A binder for this site has to satisfy two kinds of chemistry at once. An exposed strand offers backbone groups for hydrogen bonding, while the helix beside it mixes charged and amide side chains with hydrophobic ones, so covering the surface means burying polar groups that then need partners. The target is a CYTH domain-containing protein from Clostridia, possibly a single domain of it, and the binder is a 122-residue nanobody. Every structure and outcome here is a computational prediction, with no experiment behind it.

Target sequence: MNKEIERKFAVKYLPENLNVESIVHIKQAFIYRDKLTLIRIRDIKESYPKDKQIYIYTLKTKGDIEYNNNYDVAKKYEIENEIDKELFDKLIKNKISNIIEKTRIKIPIENNLKVEIDIYYDYLEGLLTAEIEFPNEELANKFQKPAWLGKELGYKKLSNRKLAEMTKDEWQKEVTKEMIENNNIIIKQLKDNYNIK

Starting nanobody: QVQLQESGGGLVQAGGSLRLSCAASGTTDGITLMGWYRQAPGKEREFVATINRDGDPLYADSVKGRFTISRDNAKNTVYLQMNSLKPEDTAVYYCAVSIVRRPPGLTLRIYWGQGTQVTVSS

Predicted complex (target, then binder):
């Protein structure tokens, strides 16, 4: 069983030293959703450390996640498989959401954690997020963000699942000026430094 | 060892002009971004302008139309032409350059100059 424990932050500025593990370009959409089940497909093109193209099909079984000291926590199940381009092209025609297009930059930090900086495109242009996945709740609760990360974003409103169902006007209403005021500068810095188109 | 040499600061009357220069030396890697930040007393350092390798600039809203950034790639030098100066432009101006180094990993380094004082009297 997989638990997903994530925290999502704005980006305040680029730090003086930044080590990049990988750069990938992602196009993703949901192709199925019911009360219990969510199916996503992704087109992933890695440009660093090497050129690589993969397509991924992900099935998630939605369950209640309960944080309670008195009984077991309900878990989500996730199954992920690589698929070929022909199957991806057929499945994307049945999408039930907007396509999210983003560049993801993965940056290792202390405690074997990684920051995933997402630069969004198309109807999400101007959005910039930093996500960290934690191995457990204790580490997530104790995490002290580095100074270059900004305010924590509300994951319930700005998750990729939610963003895929929003219009441009809708997601722009969910952010404050403080959350995004430096985004155009930081996005340009990232694109220019890493030759991201 | 990357070194940045800033020049061109000083005292000027409101409405006047100054031109800042910053020359980068001590690198074999290509400089991706060159830019300027500023810090007034009691305030946080703020972005002023940046320019990429292709000459594409970006400006803070507070300086658009008054400041012009340019770079000379052959000299690894960035310039900031500051026109129609206001007392609010008074600050220490810092040159910043970004270098991305290839293997063994992809590493961004940002280097800062020592700063040059610009004072705009009313």
């Amino acid at each position: 069983m997989n638990k997903e424990i994530e925290r999502k932050f704005a980006v305040k500025y680029l730090p003086e030293n930044l080590n990049v593990e990988s750069i990938v370009h992602i196009k993703q959409a949901f192709i199925y959703r019911d009360k219990l089940t969510l199916i996503r497909i992704r087109d992933i093109k890695e440009s660093y450390p090497k050129d690589k193209q993969i397509y991924i099909y992900t099935l998630k079984t939605k369950g209640d996640i309960e944080y309670n000291n008195n009984y077991d926590v309900a878990k989500k199940y996730e199954i992920e498989n690589e698929i070929d381009k022909e199957l991806f092209d057929k499945l994307i025609k049945n999408k039930i959401s907007n396509i999210i297009e983003k560049t993801r930059i993965k940056i290792p930090i202390e405690n074997n954690l990684k920051v995933e900086i997402d630069i969004y495109y198309d109807y999400l242009e101007g959005l910039l997020t930093a996500e960290i996945e934690f191995p457990n709740e204790e580490l997530a609760n104790k995490f002290q963000k580095p100074a270059w990360l900004g305010k924590e974003l509300g994951y319930k409103k700005l998750s990729n699942r939610k963003l895929a169902e929003m219009t441009k006007d809708e997601w722009q209403k969910e952010v404050t000026k403080e959350m995004i005021e430096n985004n155009n500068i930081i996005i340009k810095q990232l694109k220019d430094n890493y030759n991201i188109k | 060892q990357v070194q940045l040499q800033e020049s061109g600061g000083g005292l000027v009357q409101a409405g006047g002009s100054l031109r800042l220069s910053c020359a980068a030396s001590g690198t074999t890697d290509g400089i991706t971004l060159m830019g300027w930040y500023r810090q007034a007393p009691g305030k946080e350092r703020e972005f002023v302008a940046t320019i990429n390798r292709d000459g594409d600039p970006l400006y803070a809203d507070s300086v658009k139309g008054r400041f012009t950034i340019s770079r000379d790639n052959a000299k690894n030098t960035v310039y900031l032409q500051m026109n129609s100066l206001k007392p609010e432009d008074t600050a220490v101006y810092y040159c910043a350059v970004s270098i991305v180094r290839r293997p063994p990993g992809l590493t961004l380094r940002i280097y800062w100059g020592q700063g040059t004082q610009v004072t705009v009297s009313s």

Numbering runs sequentially along each chain rather than following an antibody scheme. In the starting model, the binder's CDR3 lies along target residues Glu16 to Val20, pairing backbone to backbone through Leu106, Leu108 and Ile110. CDR1, CDR2 and the framework residues Tyr37 and Phe47 meet the target helix that carries Ile185, Lys188, Gln189, Asp192, Asn193 and Tyr194. Each variant is built from, and compared with, the best design so far, called the working design. Substitutions are always in the binder.

L33H, in CDR1, is predicted to weaken binding sharply. Leu33 rests against the target's Gln189, Asp192 and Asn193, and with histidine there the complex cannot be modelled reliably. A rigid, polar ring may fit this spot less well than an aliphatic side chain, even though the neighbours are polar. The starting sequence remains the working design.

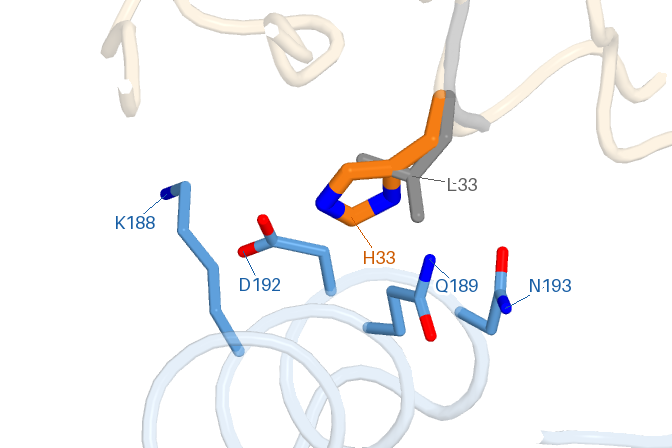
L33H laid onto the earlier pose near target Lys188, Gln189, Asp192 and Asn193, with the old side chain gray, the new one orange and target residues blue. The close-ups each come from a single predicted structure, whose polar contacts are dashed; the description keeps to bonds found in a majority of the models.

With L33I/L58N, predicted binding is stronger. Ile33 keeps leucine's contacts with the target's Gln189, Asp192 and Asn193. In CDR2, Leu58 touches target Ile185 and Lys188, whereas Asn58 touches only the lysine, and the binder's Trp112 loses its packing against target Glu16. These losses do not explain the gain, although an amide may suit the lysine's surroundings. The pair is carried forward.

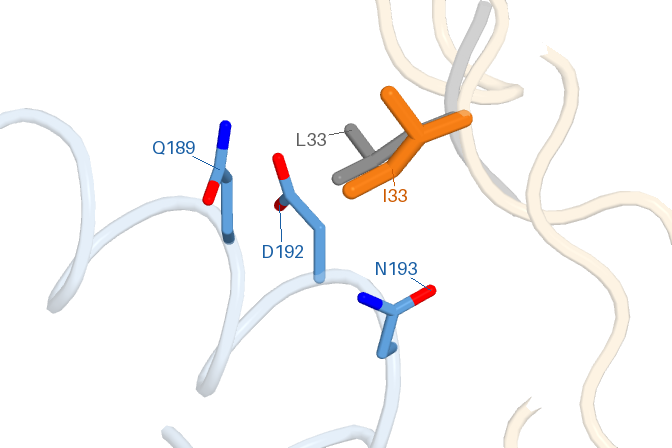
L33I beside target Gln189, Asp192 and Asn193.

The reversion I33L is expected to help. Position 33 meets the same helix residues as before, but further off the binder's Ile110 gains contact with target Leu14, and Trp112 settles back against Glu16. Leucine, which branches further from the backbone, may let the whole nanobody seat better. This becomes the working design, and because it differs from the start only by L58N, that substitution is favourable by itself.

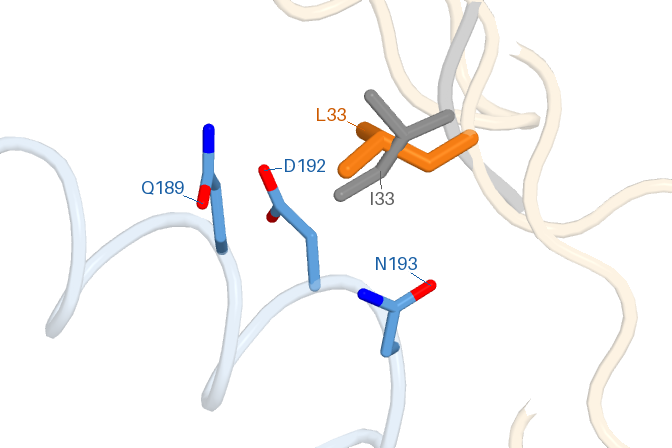
I33L beside target Gln189, Asp192 and Asn193.

T50V/D56A, both in CDR2, is predicted to weaken binding greatly. In the working design Thr50 grazes the target's Gln189, while Asp56 forms a salt bridge with Lys188 and lies near the like-charged Asp192. The variant has no dependable binding pose. Both substitutions strip polar groups from a loop facing a polar helix, but their effects cannot be separated, and neither is kept.

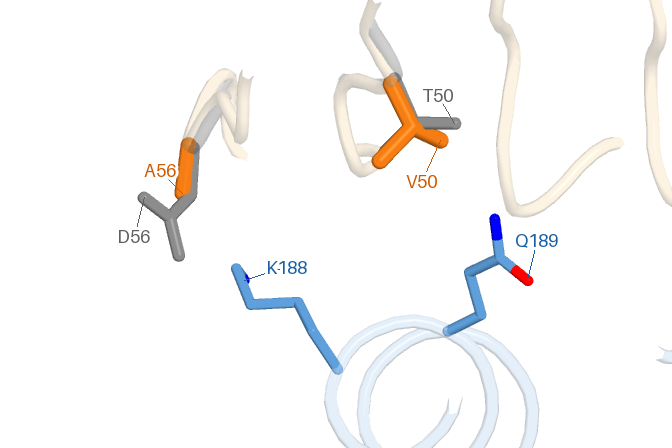
T50V/D56A laid onto the earlier pose, with target Lys188 and Gln189.

For S98N/P103S, in CDR3, predicted binding is much stronger. Ser98 only just reaches the target's Asn193, whereas the longer Asn98 hydrogen-bonds to it and lies against it. Amides pair well because each can both donate and accept. Meanwhile the binder's Thr107 gives up its hydrogen bond to target Asn19, and Leu108 its contact with Asn193. Position 103 has no persistent target contact as proline or serine. The new amide pairing is the likelier source of the gain, though a change in loop flexibility could contribute. Both substitutions enter the working design.

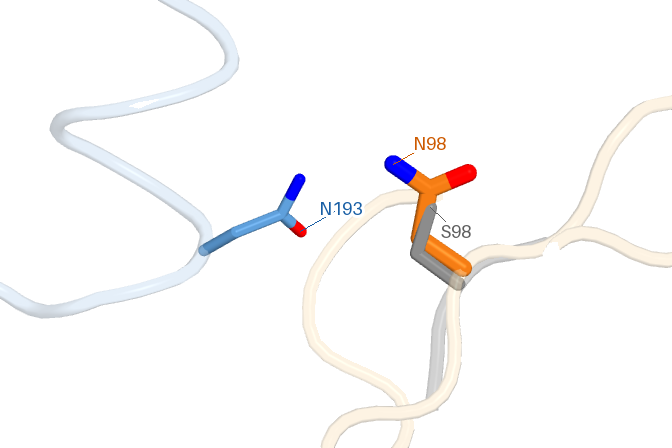
S98N with target Asn193.

L33N/P57D is expected to hurt. Asn33 makes a hydrogen bond to the target's Asn193 but gives up leucine's packing against Gln189 and Asp192. In CDR2, Asp57 loses the faint contact that proline has with Lys188. The binder's Asn58 also leaves Lys188, and Asn98 no longer packs against Asn193. The new bond seems a poor exchange for close fit, although the aspartate may share responsibility. The pair is dropped.

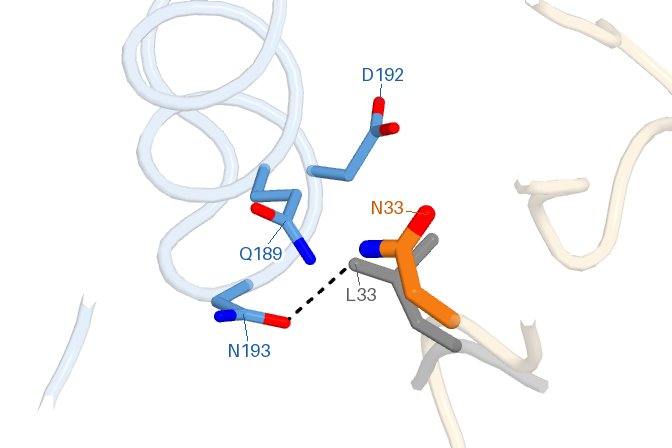
L33N near target Gln189, Asp192 and Asn193.

V100P, in CDR3, is predicted to weaken binding substantially. Valine lies against the target's Asn193 and Tyr194, and proline retains only Asn193. The binder's Ile110 also loses its contact with Leu14 and its backbone hydrogen bond with Glu16. New contacts from binder Leu33, Asn58 and Thr107, to Asn193, Ile185 and Asn17 respectively, do not compensate. Proline's constrained backbone probably distorts the loop, disturbing both the aromatic contact and the strand pairing. Val100 stays.

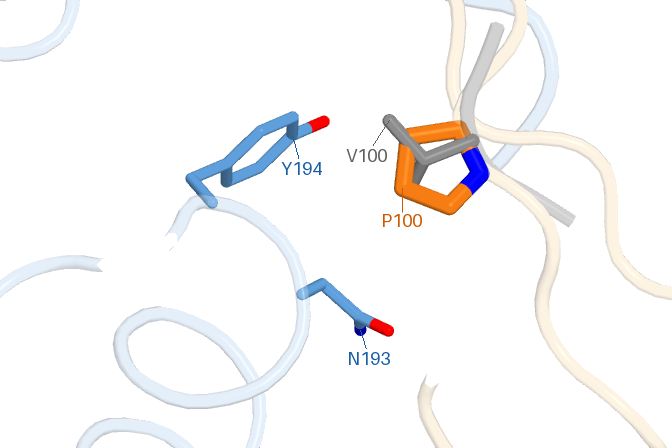
V100P with target Asn193 and Tyr194.

With P57G/N98G, predicted binding is far weaker. Pro57 merely brushes the target's Lys188, but glycine at 98 removes the amide that bonds to Asn193, and no trustworthy pose emerges. Losing that amide is a plausible cause, as is the extra freedom that glycine gives each loop. The working design is unchanged.

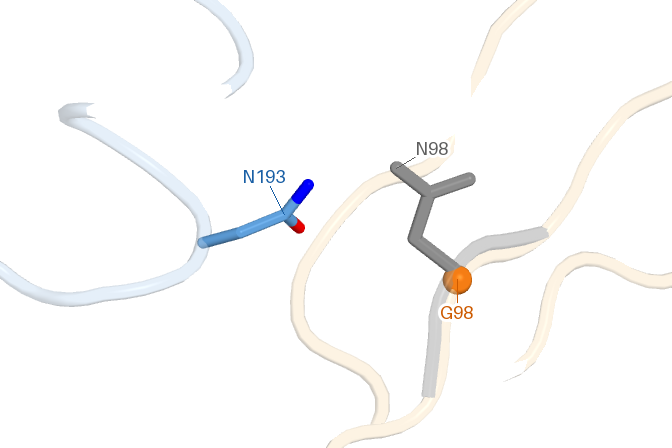
N98G laid onto the earlier pose, with target Asn193.

D56E/N98L is expected to hurt badly. Glutamate keeps the charge with which Asp56 engages the target's Lys188, on a longer side chain. Leucine resembles Asn98 in shape but cannot hydrogen-bond to Asn193. The modelled placement is too uncertain to show new contacts. The result fits a need for polarity at 98, without excluding an effect of Glu56, and the variant is set aside.

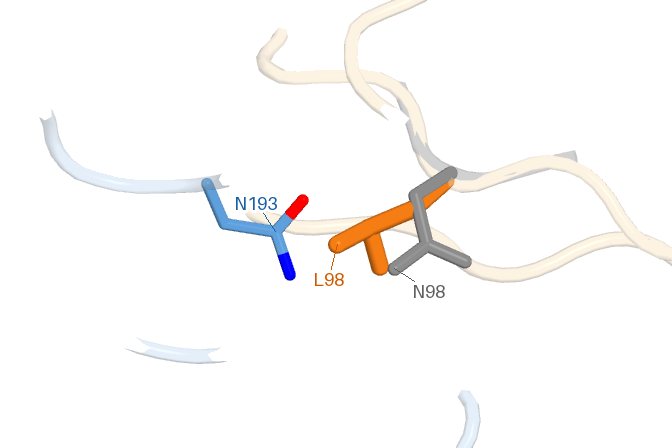
N98L laid onto the earlier pose, with target Asn193.

P57A leaves predicted binding essentially unchanged. Alanine, like proline, makes only glancing contact with the target's Lys188. The ring therefore seems dispensable at this peripheral position, which points a little more towards position 98 in the glycine pair. The working design keeps Pro57.

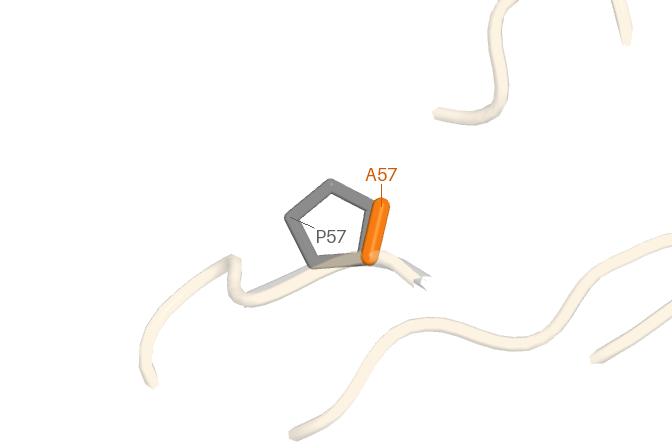
P57A, with no target residue close enough to be drawn.

T50Q is expected neither to help nor to hurt. Where threonine scarcely reaches the target's Gln189, glutamine lies against it and forms a hydrogen bond. The cost of desolvating and ordering a longer side chain may cancel the benefit, and Gln189 already has a partner in the binder's Tyr37. Thr50 is retained.

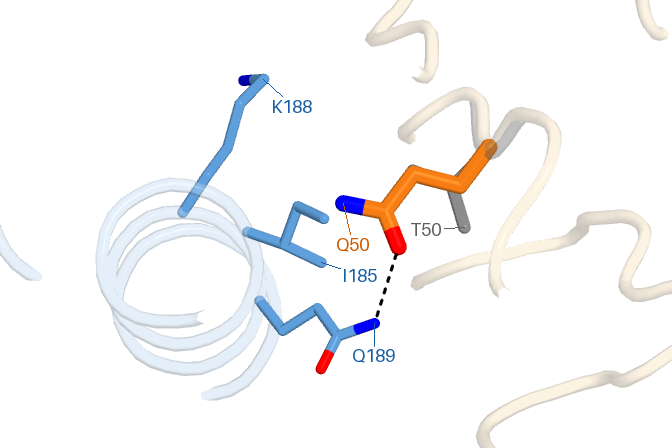
T50Q near target Ile185, Lys188 and Gln189.

L108T/I110T, in CDR3, is predicted to weaken binding. Backbone pairing with the target's Leu18 and Glu16 survives, but Thr108 trades packing against Leu18 for a hydrogen bond to Tyr194, and Thr110 touches Glu16 without reaching Leu14. The binder's Thr107 gains contact with Asn19, while Asn98 loses its hold on Asn193. The target's leucines appear to prefer larger hydrophobic neighbours, though neither substitution is isolated here. Both are discarded.

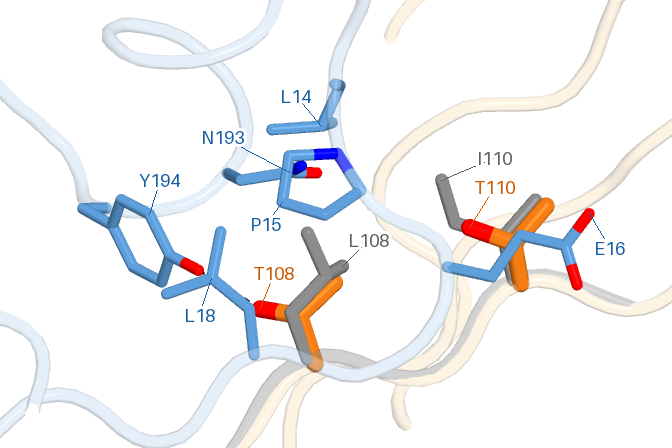
L108T/I110T among target Leu14, Pro15, Glu16, Leu18, Asn193 and Tyr194.

T107S makes no appreciable difference to predicted binding. Both side chains only skim the target's Leu18 and Asn19, so threonine's methyl group seems to add little, even though it sits between residues that pair with the target strand. Thr107 remains.

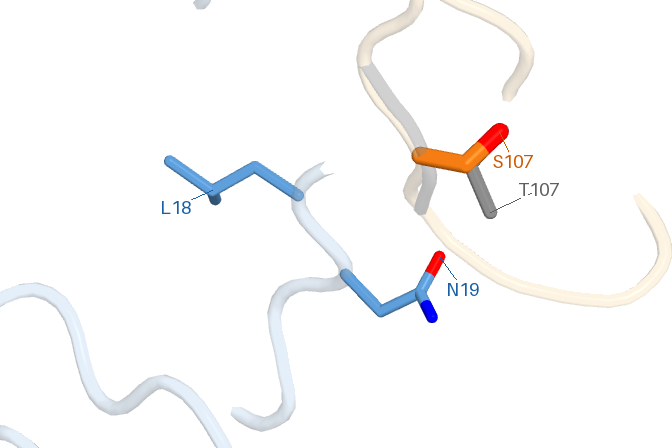
T107S beside target Leu18 and Asn19.

With D56Q, predicted binding stays about level. The salt bridge to the target's Lys188 gives way to a marginal contact, which suggests that this ion pair contributes little overall, perhaps because water competes for both charges. Loss of the bridge alone is thus an unlikely explanation for the T50V/D56A result. Asp56 is kept.

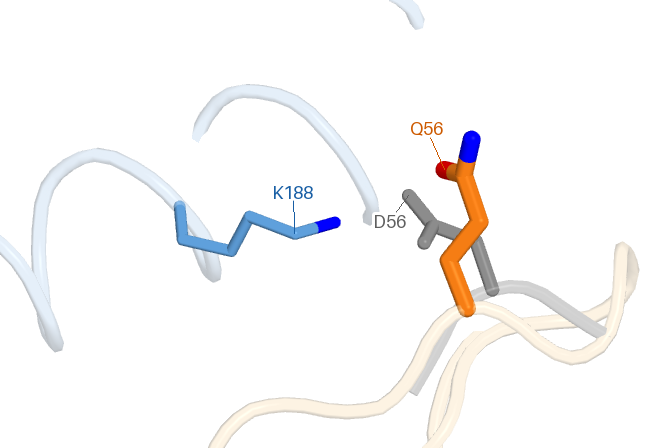
D56Q with target Lys188.

D56Y/L108Q is expected to hurt severely. Tyr56 loses the salt bridge to the target's Lys188 and finds no lasting contact. Gln108 keeps the backbone pairing and packing with Leu18 and adds hydrogen bonds to the backbone of Pro15 and to Asn193, yet the binder's Asn98 loses its bond and packing with that same Asn193. Glutamine may displace a better partner, and Asn98 also disengages in the variant containing Thr108. The bulk of Tyr56 could matter too. Neither substitution is adopted.

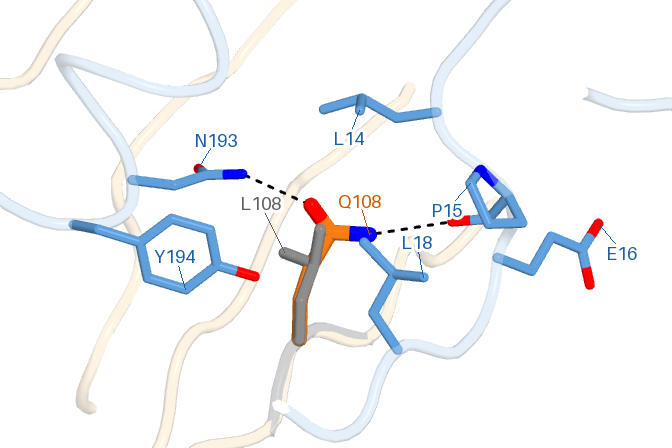
L108Q among target Leu14, Pro15, Glu16, Leu18, Asn193 and Tyr194.

The best design overall carries L58N/S98N/P103S. Its interface is modelled with confidence, and its predicted binding is much stronger than that of the starting nanobody.

Final nanobody: QVQLQESGGGLVQAGGSLRLSCAASGTTDGITLMGWYRQAPGKEREFVATINRDGDPNYADSVKGRFTISRDNAKNTVYLQMNSLKPEDTAVYYCAVNIVRRSPGLTLRIYWGQGTQVTVSS

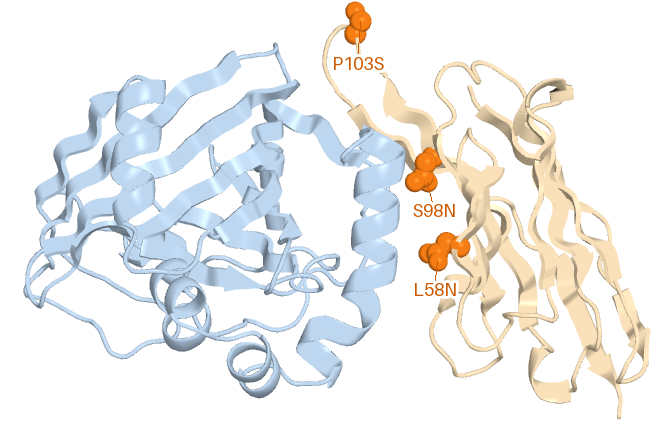
The final complex, with the target pale blue, the binder pale orange and side chains that differ from the start as orange spheres.

For this target, the predictions favour a CDR3 that pairs with the backbone of Glu16, Leu18 and Val20 while supplying hydrophobic side chains: binder Val100 against Tyr194, Leu108 against Leu18 and Ile110 against Leu14. Binder Leu106, which meets Val20, Tyr48 and Tyr194, belongs to this set but is untested. On the helix, they favour leucine at binder position 33, asparagine at 58 beside Lys188, and asparagine at 98 paired with Asn193, although the evidence for 98 comes from double substitutions. The hydrogen bonds of binder Thr32, Tyr37, Asn52, Arg109 and Trp112 are present in both the starting and final models, and their value is also untested.

Binder positions 50, 56, 57 and 107 tolerate glutamine, glutamine, alanine and serine respectively, with no predicted gain. The models argue against histidine at 33 and proline at 100 and, less directly, against asparagine at 33, glycine or leucine at 98, polar residues at 108 and 110, and removing the polar groups at 50 and 56 together. An added hydrogen bond is not expected to help when it costs hydrophobic packing or separates the binder's Asn98 from the target's Asn193.